The starting design was an 80-residue helical minibinder set against a Roadblock/LAMTOR2 domain-containing protein from the Terrabacteria group, possibly one domain of the full protein.

Target sequence: MSIQELLEQLAGDEGVKAVALVGEDGFVIESVSKEGAADLDFVGGAATSAMASSRALADHLKKGEVEEVMVEFDEGPMLLEPIQASGTTYSLVLLLAGAQNLGRVRFQLKKVRARLQEALA

Starting binder sequence: MSPPERVEEIIEELLSLAEQLREKGKGPESALAKIFARNFGIILARLEKEKDEEKSEKYLEKIEKLFEKYKKYFEEKLKE

Co-folded model of the target and the binder:
Amino acid sequence: MSIQELLEQLAGDEGVKAVALVGEDGFVIESVSKEGAADLDFVGGAATSAMASSRALADHLKKGEVEEVMVEFDEGPMLLEPIQASGTTYSLVLLLAGAQNLGRVRFQLKKVRARLQEALA
Amino acid sequence: MSPPERVEEIIEELLSLAEQLREKGKGPESALAKIFARNFGIILARLEKEKDEEKSEKYLEKIEKLFEKYKKYFEEKLKE
Repeated sequence: MSIQELLEQLAGDEGVKAVALVGEDGFVIESVSKEGAADLDFVGGAATSAMASSRALADHLKKGEVEEVMVEFDEGPMLLEPIQASGTTYSLVLLLAGAQNLGRVRFQLKKVRARLQEALA
Repeated sequence: MSPPERVEEIIEELLSLAEQLREKGKGPESALAKIFARNFGIILARLEKEKDEEKSEKYLEKIEKLFEKYKKYFEEKLKE
């Protein structure tokens, strides 16, 4: 499956408002955004800083790799998950409608991660 | 102007916007402008290593589109 198709699979959940795969430089590689979703170029640029800071903190604290960064907004959470492929760490960004969607979305992420890593290799 | 020189200008402009935002008490917006300048610094390092002029120019087109979006946002915040 292509990267775009994998992101569309994630966005198929009604609780997912937007999905973006973002490079270390802040560029959005691929995205799926539903009506009323945020500006993903803006979100992607900011998300790379959050990922970089979290990874630096994990290294300083000797906690290993970052598995996920979550930001809870009043209007729903954002998830950032690292996807490591070919020596580059990408950020997978999901904007969710509410926290009640987290369990189902994380289950789908477990299915999709390996496929994204293969597509990015 | 070469693509790396143009990106250096973009970085300087974003840092100038960050200072103007800070002076107007818009701390979060100022911090975001600095974050975007950092992202363009990563891009600059890649451009300085790229030898293929066609690739550099194509990359610059994407960079310019992104910068215009960021610049518009910060300029609107300076007016508020």

The binder faced the target with its second and third helices. Its Leu32, Phe36, Tyr70 and Tyr73 gathered around the target's helical Phe42, while Ile35 lay against target Ser49. Along a target loop, binder Asn39, Ile42, Ile43 and Arg46 met Asp25, and Ile43, Lys62, Ile63 and Leu66 covered Phe27. Binder Lys69 formed salt bridges with target Asp39 and Asp41. The structures and binding effects described here, however plausible, were computed and not measured.

## Trial 1

For binding the target, N39Q, A45E, E57Q and E76K together were predicted to be detrimental. Binder Asn39 had touched target Asp25 and hydrogen-bonded to Thr48 and the Gly45 backbone, whereas the other replaced residues had no steady contact. The variant could not be placed reliably on the target, and no single replacement could be blamed. The starting design remained the running best.

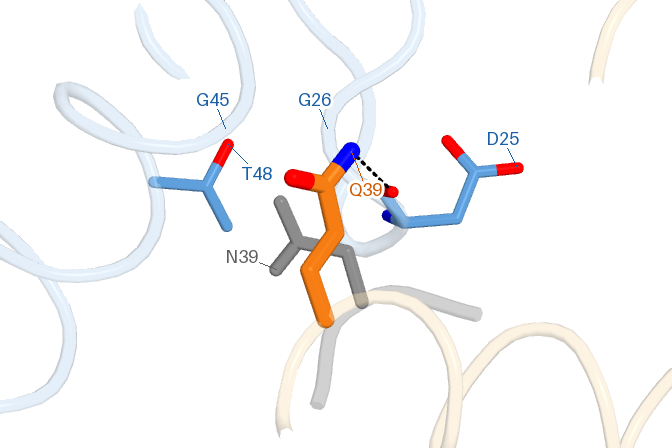
N39Q is shown with the old side chain in gray, the new one in orange, and target Asp25, Gly26, Gly45 and Thr48 in blue. Only one of the repeated predictions is pictured each time, with dashes for its possible hydrogen bonds; the text counts only contacts that most of the models share.

## Trial 2

With I35S applied, predicted binding was reduced. Ile35, in the binder's second helix, had rested against target Ser49, and the serine variant had no dependable binding position. Removing hydrophobic bulk may have weakened the support for this helix. The replacement was dropped.

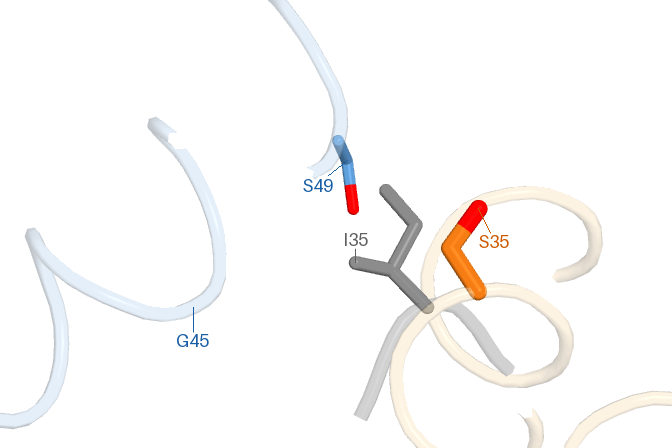
I35S is shown near target Gly45 and Ser49.

## Trial 3

L32W, I35V, I42V and L66A were flagged for a possible loss of predicted affinity. The original side chains had contacted target Phe42, Ser49, Asp25 and the Phe27–Asp41 pair, respectively. Enlarging the first and shortening the rest left the complex uncertain, with their separate effects unresolved. None was kept.

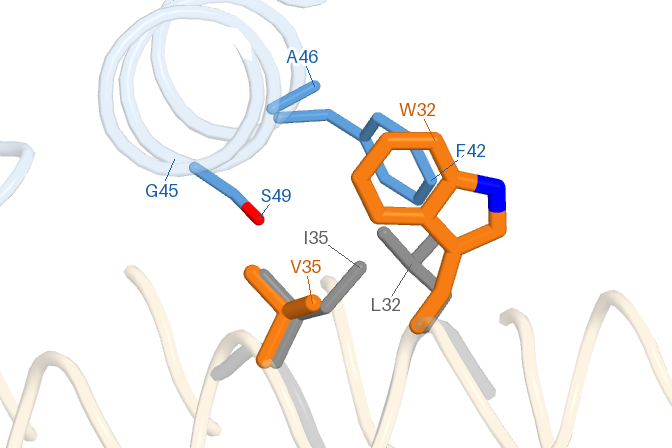
L32W and I35V are shown with target Phe42, Gly45, Ala46 and Ser49.

## Trial 4

L66Y was neutral as far as modelled binding went. Like leucine, tyrosine at this third-helix position lay against target Phe27 and Asp41, and it added hydrogen bonds to Asp41 and the Val28 backbone. Binder Tyr70, however, lost its bond to the Asp41 backbone, which may have offset the additions. Leu66 stayed.

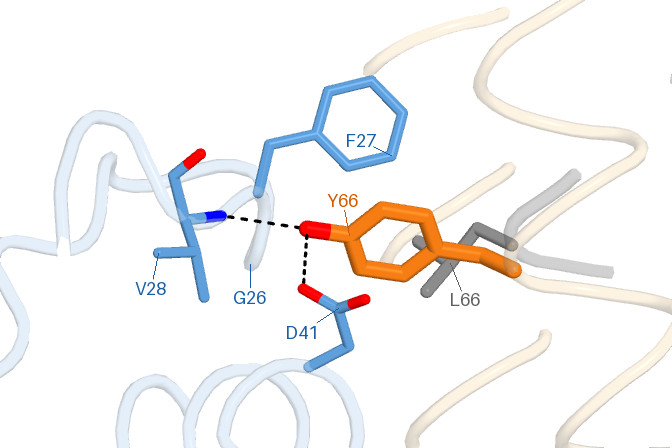
L66Y is shown with target Gly26, Phe27, Val28 and Asp41.

## Trial 5

With I42H in place, computed binding was weaker. Binder Ile42 had sat against Asp25 in the target loop, and the histidine variant lacked a trustworthy fit. A broad ring may be harder to accommodate there than a compact, branched side chain. The running best was unchanged.

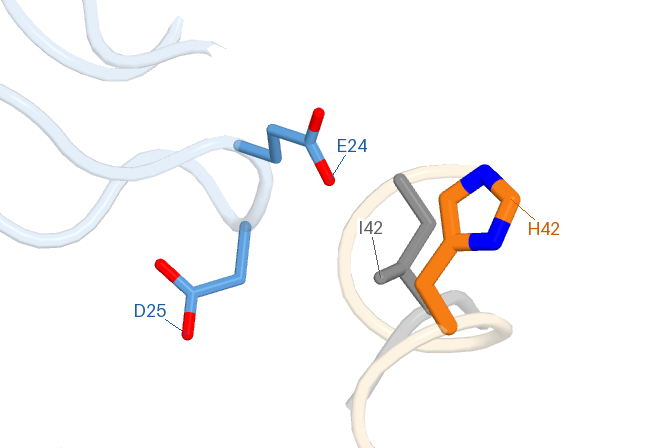
I42H is shown beside target Glu24 and Asp25.

## Trial 6

I63V was flagged as probably leaving predicted affinity unchanged. Ile63, in the binder's third helix, had pressed against target Phe27, which the shorter valine only grazed. That contact therefore seemed dispensable, perhaps because other binder residues still covered the ring. Valine was not adopted.

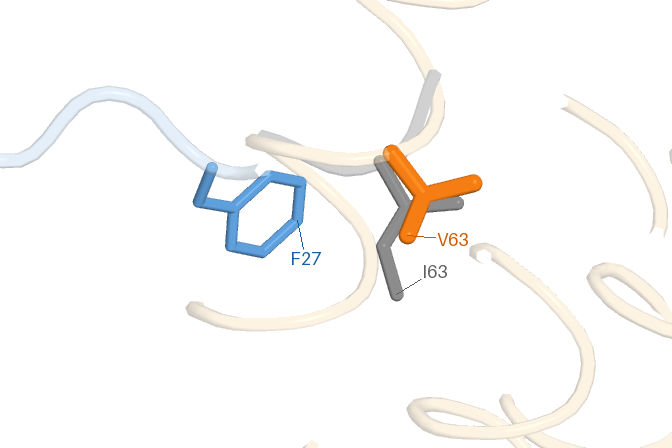
I63V is shown beside target Phe27.

## Trial 7

I63S was predicted to be beneficial for binding. Serine gave up nearly all of the isoleucine's contact with target Phe27, as valine had, so the contacts did not explain the gain. A small, polar side chain may have let the neighbouring residues settle differently. This variant became the running best.

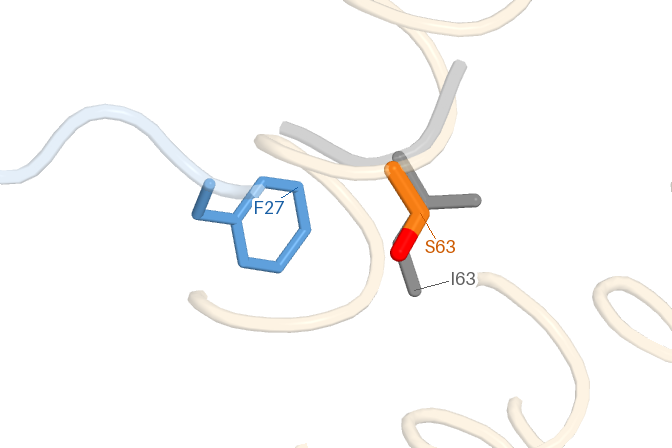
I63S is shown beside target Phe27.

## Trial 8

With I42D applied, expected binding fell sharply. The isoleucine's contact with target Asp25 gave way to a complex that could not be modelled with confidence. Aspartate would bring negative charge close to target Glu24 and Asp25, making repulsion a likely cause. Ile42 was retained.

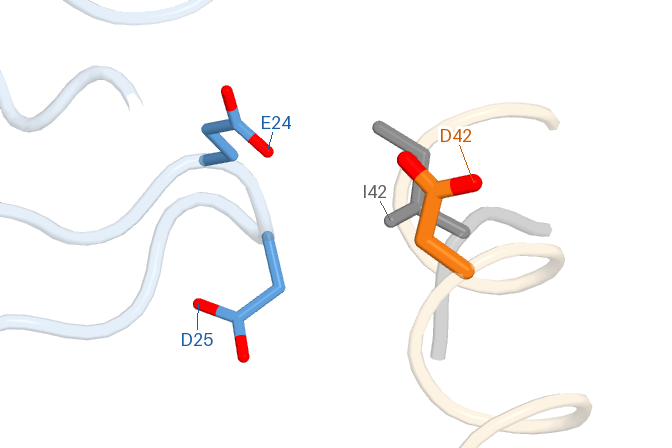
I42D is shown beside target Glu24 and Asp25.

## Trial 9

N39Q on its own was flagged for a possible gain in predicted affinity. In the running best, binder Asn39 had touched target Asp25 and hydrogen-bonded to the Gly45 backbone. Glutamine bonded to the Asp25 backbone instead, its extra length apparently suiting the reach to that loop.

The gain came although binder Ile35 loosened from target Ser49, Ile43 left Asp25, and Arg46 lost a salt bridge with Glu24. It also suggested that the setback in trial 1 arose from the accompanying replacements or the different background. N39Q joined I63S in the running best.

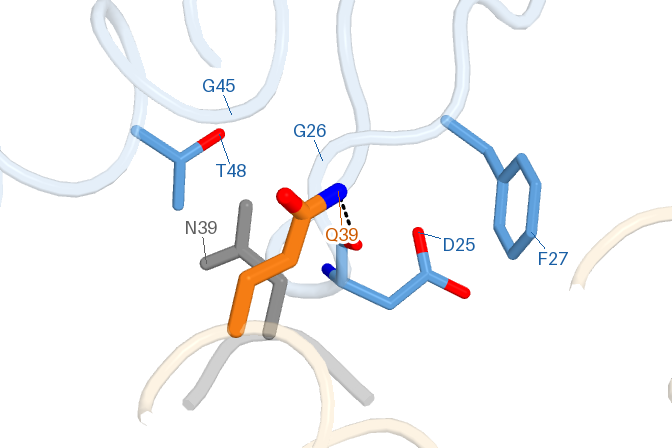
N39Q is shown with target Asp25, Gly26, Phe27, Gly45 and Thr48.

## Trial 10

I42T was neutral for modelled binding. Threonine preserved the isoleucine's contact with target Asp25. Both are uncharged and branch close to the backbone, which may explain why threonine was tolerated where histidine and aspartate were not. The running best kept Ile42.

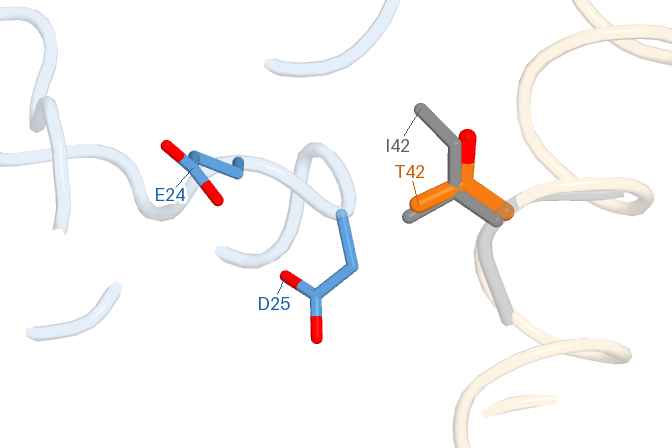
I42T is shown beside target Glu24 and Asp25.

## Trial 11

With S56A applied, predicted binding was maintained. Neither serine nor alanine at this position in the binder's third helix made lasting contact with the target. Alanine generally favors helices, but no benefit emerged, and the replacement was set aside.

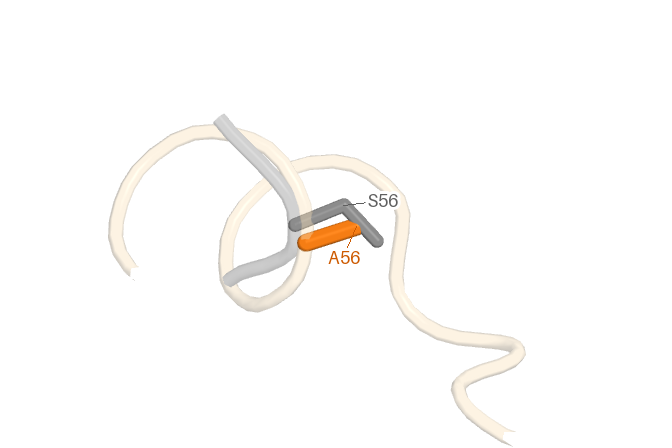
S56A is shown with no target residue close enough to be drawn.

## Trial 12

F36L, I42V, Y59L and L66A were flagged for a large loss of predicted affinity. Binder Phe36 had covered target Phe42 and Gly45, Ile42 had met Asp25, and Leu66 had spanned Phe27 and Asp41. Binder Tyr59 by now hydrogen-bonded to Asp25 and leaned on Phe27. Shrinking them all, and removing the tyrosine hydroxyl, left no reliable binding arrangement. Too much complementary surface was probably lost, though individual costs were unknown. The set was discarded.

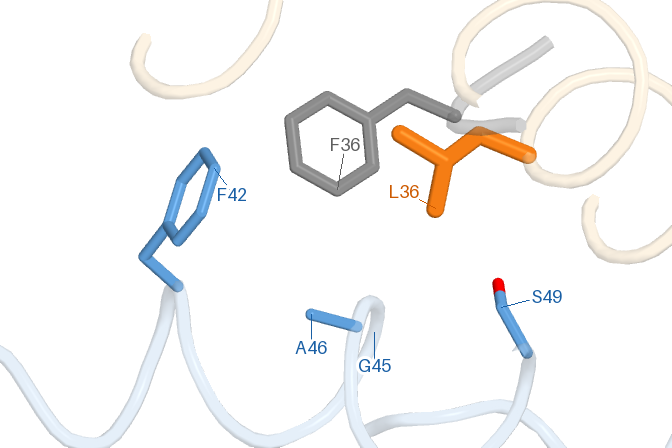
F36L is shown with target Phe42, Gly45, Ala46 and Ser49.

## Trial 13

Together, G27T, E29D, E50I and S56A were predicted to benefit binding. These binder positions lay in the second helix (27 and 29), a loop (50) and the third helix (56), and none touched the target steadily before or after. Binder Leu32 lost its contact with target Phe42, so the contacts offered no explanation. An effect on the binder's own fold was possible. S56A had been neutral alone, but the remaining replacements were not separated. All four entered the running best.

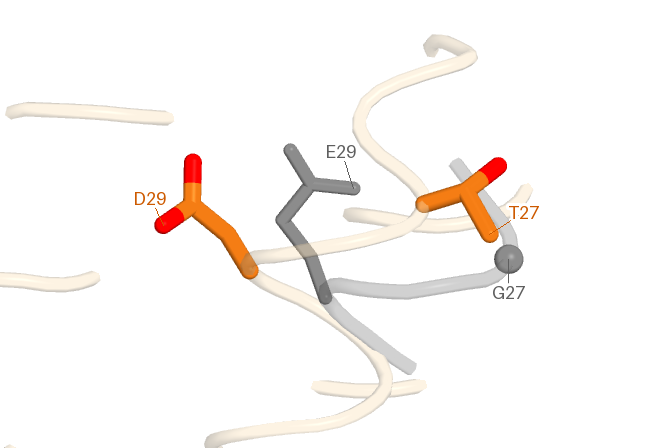
G27T and E29D are shown with no target residue near enough to be drawn.

## Trial 14

With F36Y, R46L, Y70R and Y73K applied, computed binding was greatly reduced. Binder Tyr36 kept the phenylalanine's contacts with target Phe42 and Gly45 and added a hydrogen bond to the Phe42 backbone. Leu46 still touched target Asp25 but could not form the arginine's salt bridge. Arg70 kept the bond to the target's Asp41 backbone but lost contact with Phe42, which Lys73 still reached. Binder Lys69 also stopped resting against Asp41 and Phe42.

The lost charge pair and thinner aromatic cover around target Phe42 plausibly contributed, although neither was tested alone. The running best stood.

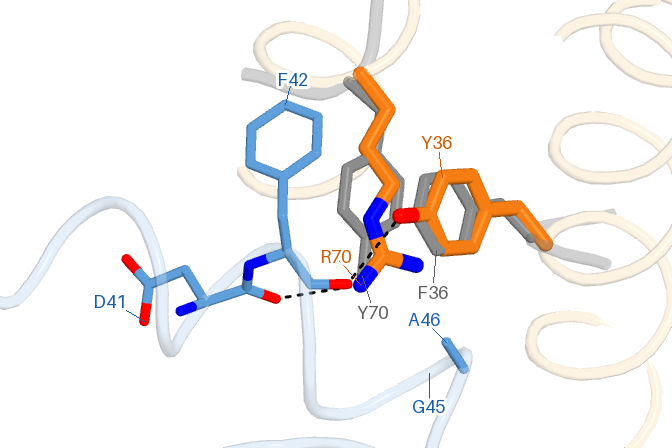
F36Y and Y70R are shown with target Asp41, Phe42, Gly45 and Ala46.

## Trial 15

I35S, now on the updated running best, was flagged for a possible drop in predicted affinity. Ile35 had only brushed target Gly45, Ala46 and Ser49, whereas serine hydrogen-bonded to Ser49. Binder Leu32, Gln39 and Arg46 gained contacts with target Phe42, Asp25 and Glu24, respectively. However, Lys69 left target Phe42 and Tyr70 lost its bond to the Asp41 backbone. Taken with trial 2, this suggested that isoleucine's bulk helped position the binder's helices. Ile35 stayed.

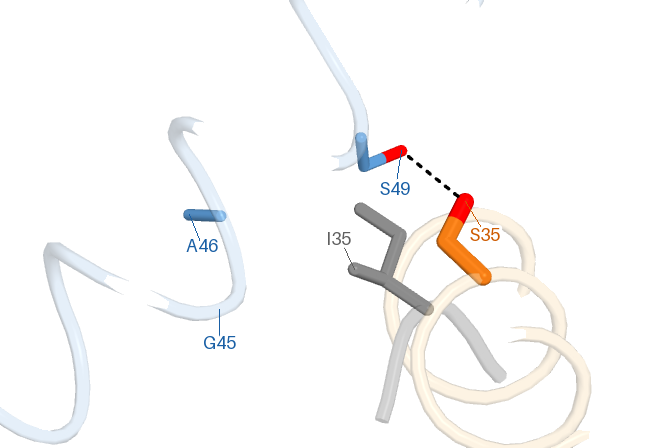
I35S is shown with target Gly45, Ala46 and Ser49.

## Trial 16

I42T, retested on the current running best, was neutral for expected binding. Threonine again took over the isoleucine's contact with target Asp25, consistent with shape mattering more here than hydrophobicity. It was not carried forward from this trial.

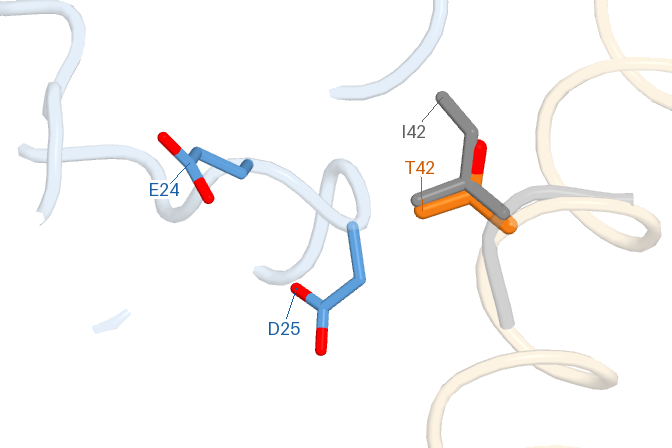
I42T is shown next to target Glu24 and Asp25.

## Trial 17

With R38D, I42T and E48K applied, predicted binding was enhanced. Thr42 contacted target Asp25 as isoleucine had, while binder positions 38 and 48, also in the second helix, had no steady target contact in either form. Because I42T alone had been neutral, the gain presumably involved one or both charge reversals, or the combination, but the contacts did not reveal how. All three were kept.

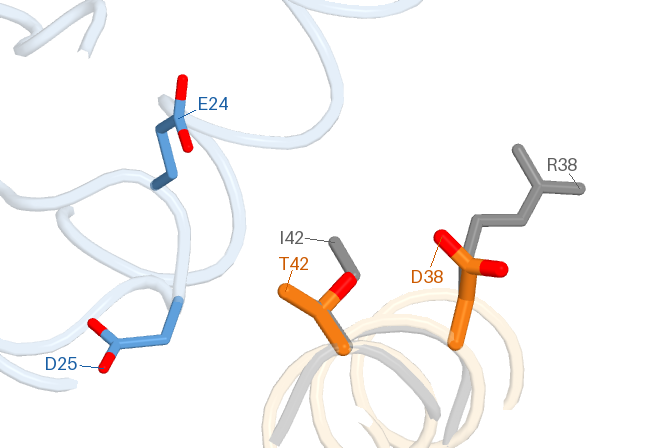
I42T and R38D are shown with target Glu24 and Asp25.

## Final design

The variant from trial 17 was the best overall, carrying G27T, E29D, R38D, N39Q, I42T, E48K, E50I, S56A and I63S. Its interface was modelled with confidence, and its predicted binding was far better than that of the starting design.

Final binder sequence: MSPPERVEEIIEELLSLAEQLREKGKTPDSALAKIFADQFGTILARLKKIKDEEKAEKYLEKSEKLFEKYKKYFEEKLKE

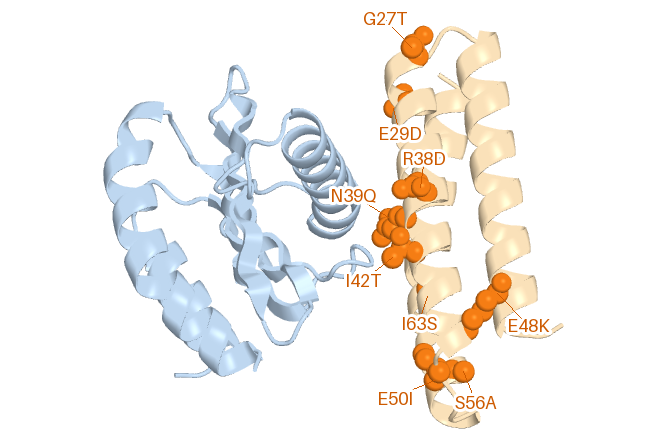
The final complex is shown with the target in pale blue, the binder in pale orange, and side chains that differ from the start as orange spheres.

## What the predictions favored

The favored design surrounded target Phe42 with aromatic binder residues Phe36, Tyr70 and Tyr73, and covered target Phe27 with Ile43, Tyr59, Lys62 and Leu66. It answered the acidic residues with positive charge and hydrogen-bond donors: Arg46, Tyr59 and Gln39 at target Asp25, Lys69 at Asp39 and Asp41, and Tyr70 at the Asp41 backbone.

Single replacements supported glutamine at binder position 39, a small polar serine at 63, and a compact, uncharged, branched residue at 42. The predictions argued against histidine and especially aspartate at 42, serine at 35, and shrinking or stripping several aromatic, hydrophobic or salt-bridging side chains at once. An added hydrogen bond did not ensure a predicted gain when existing contacts were displaced.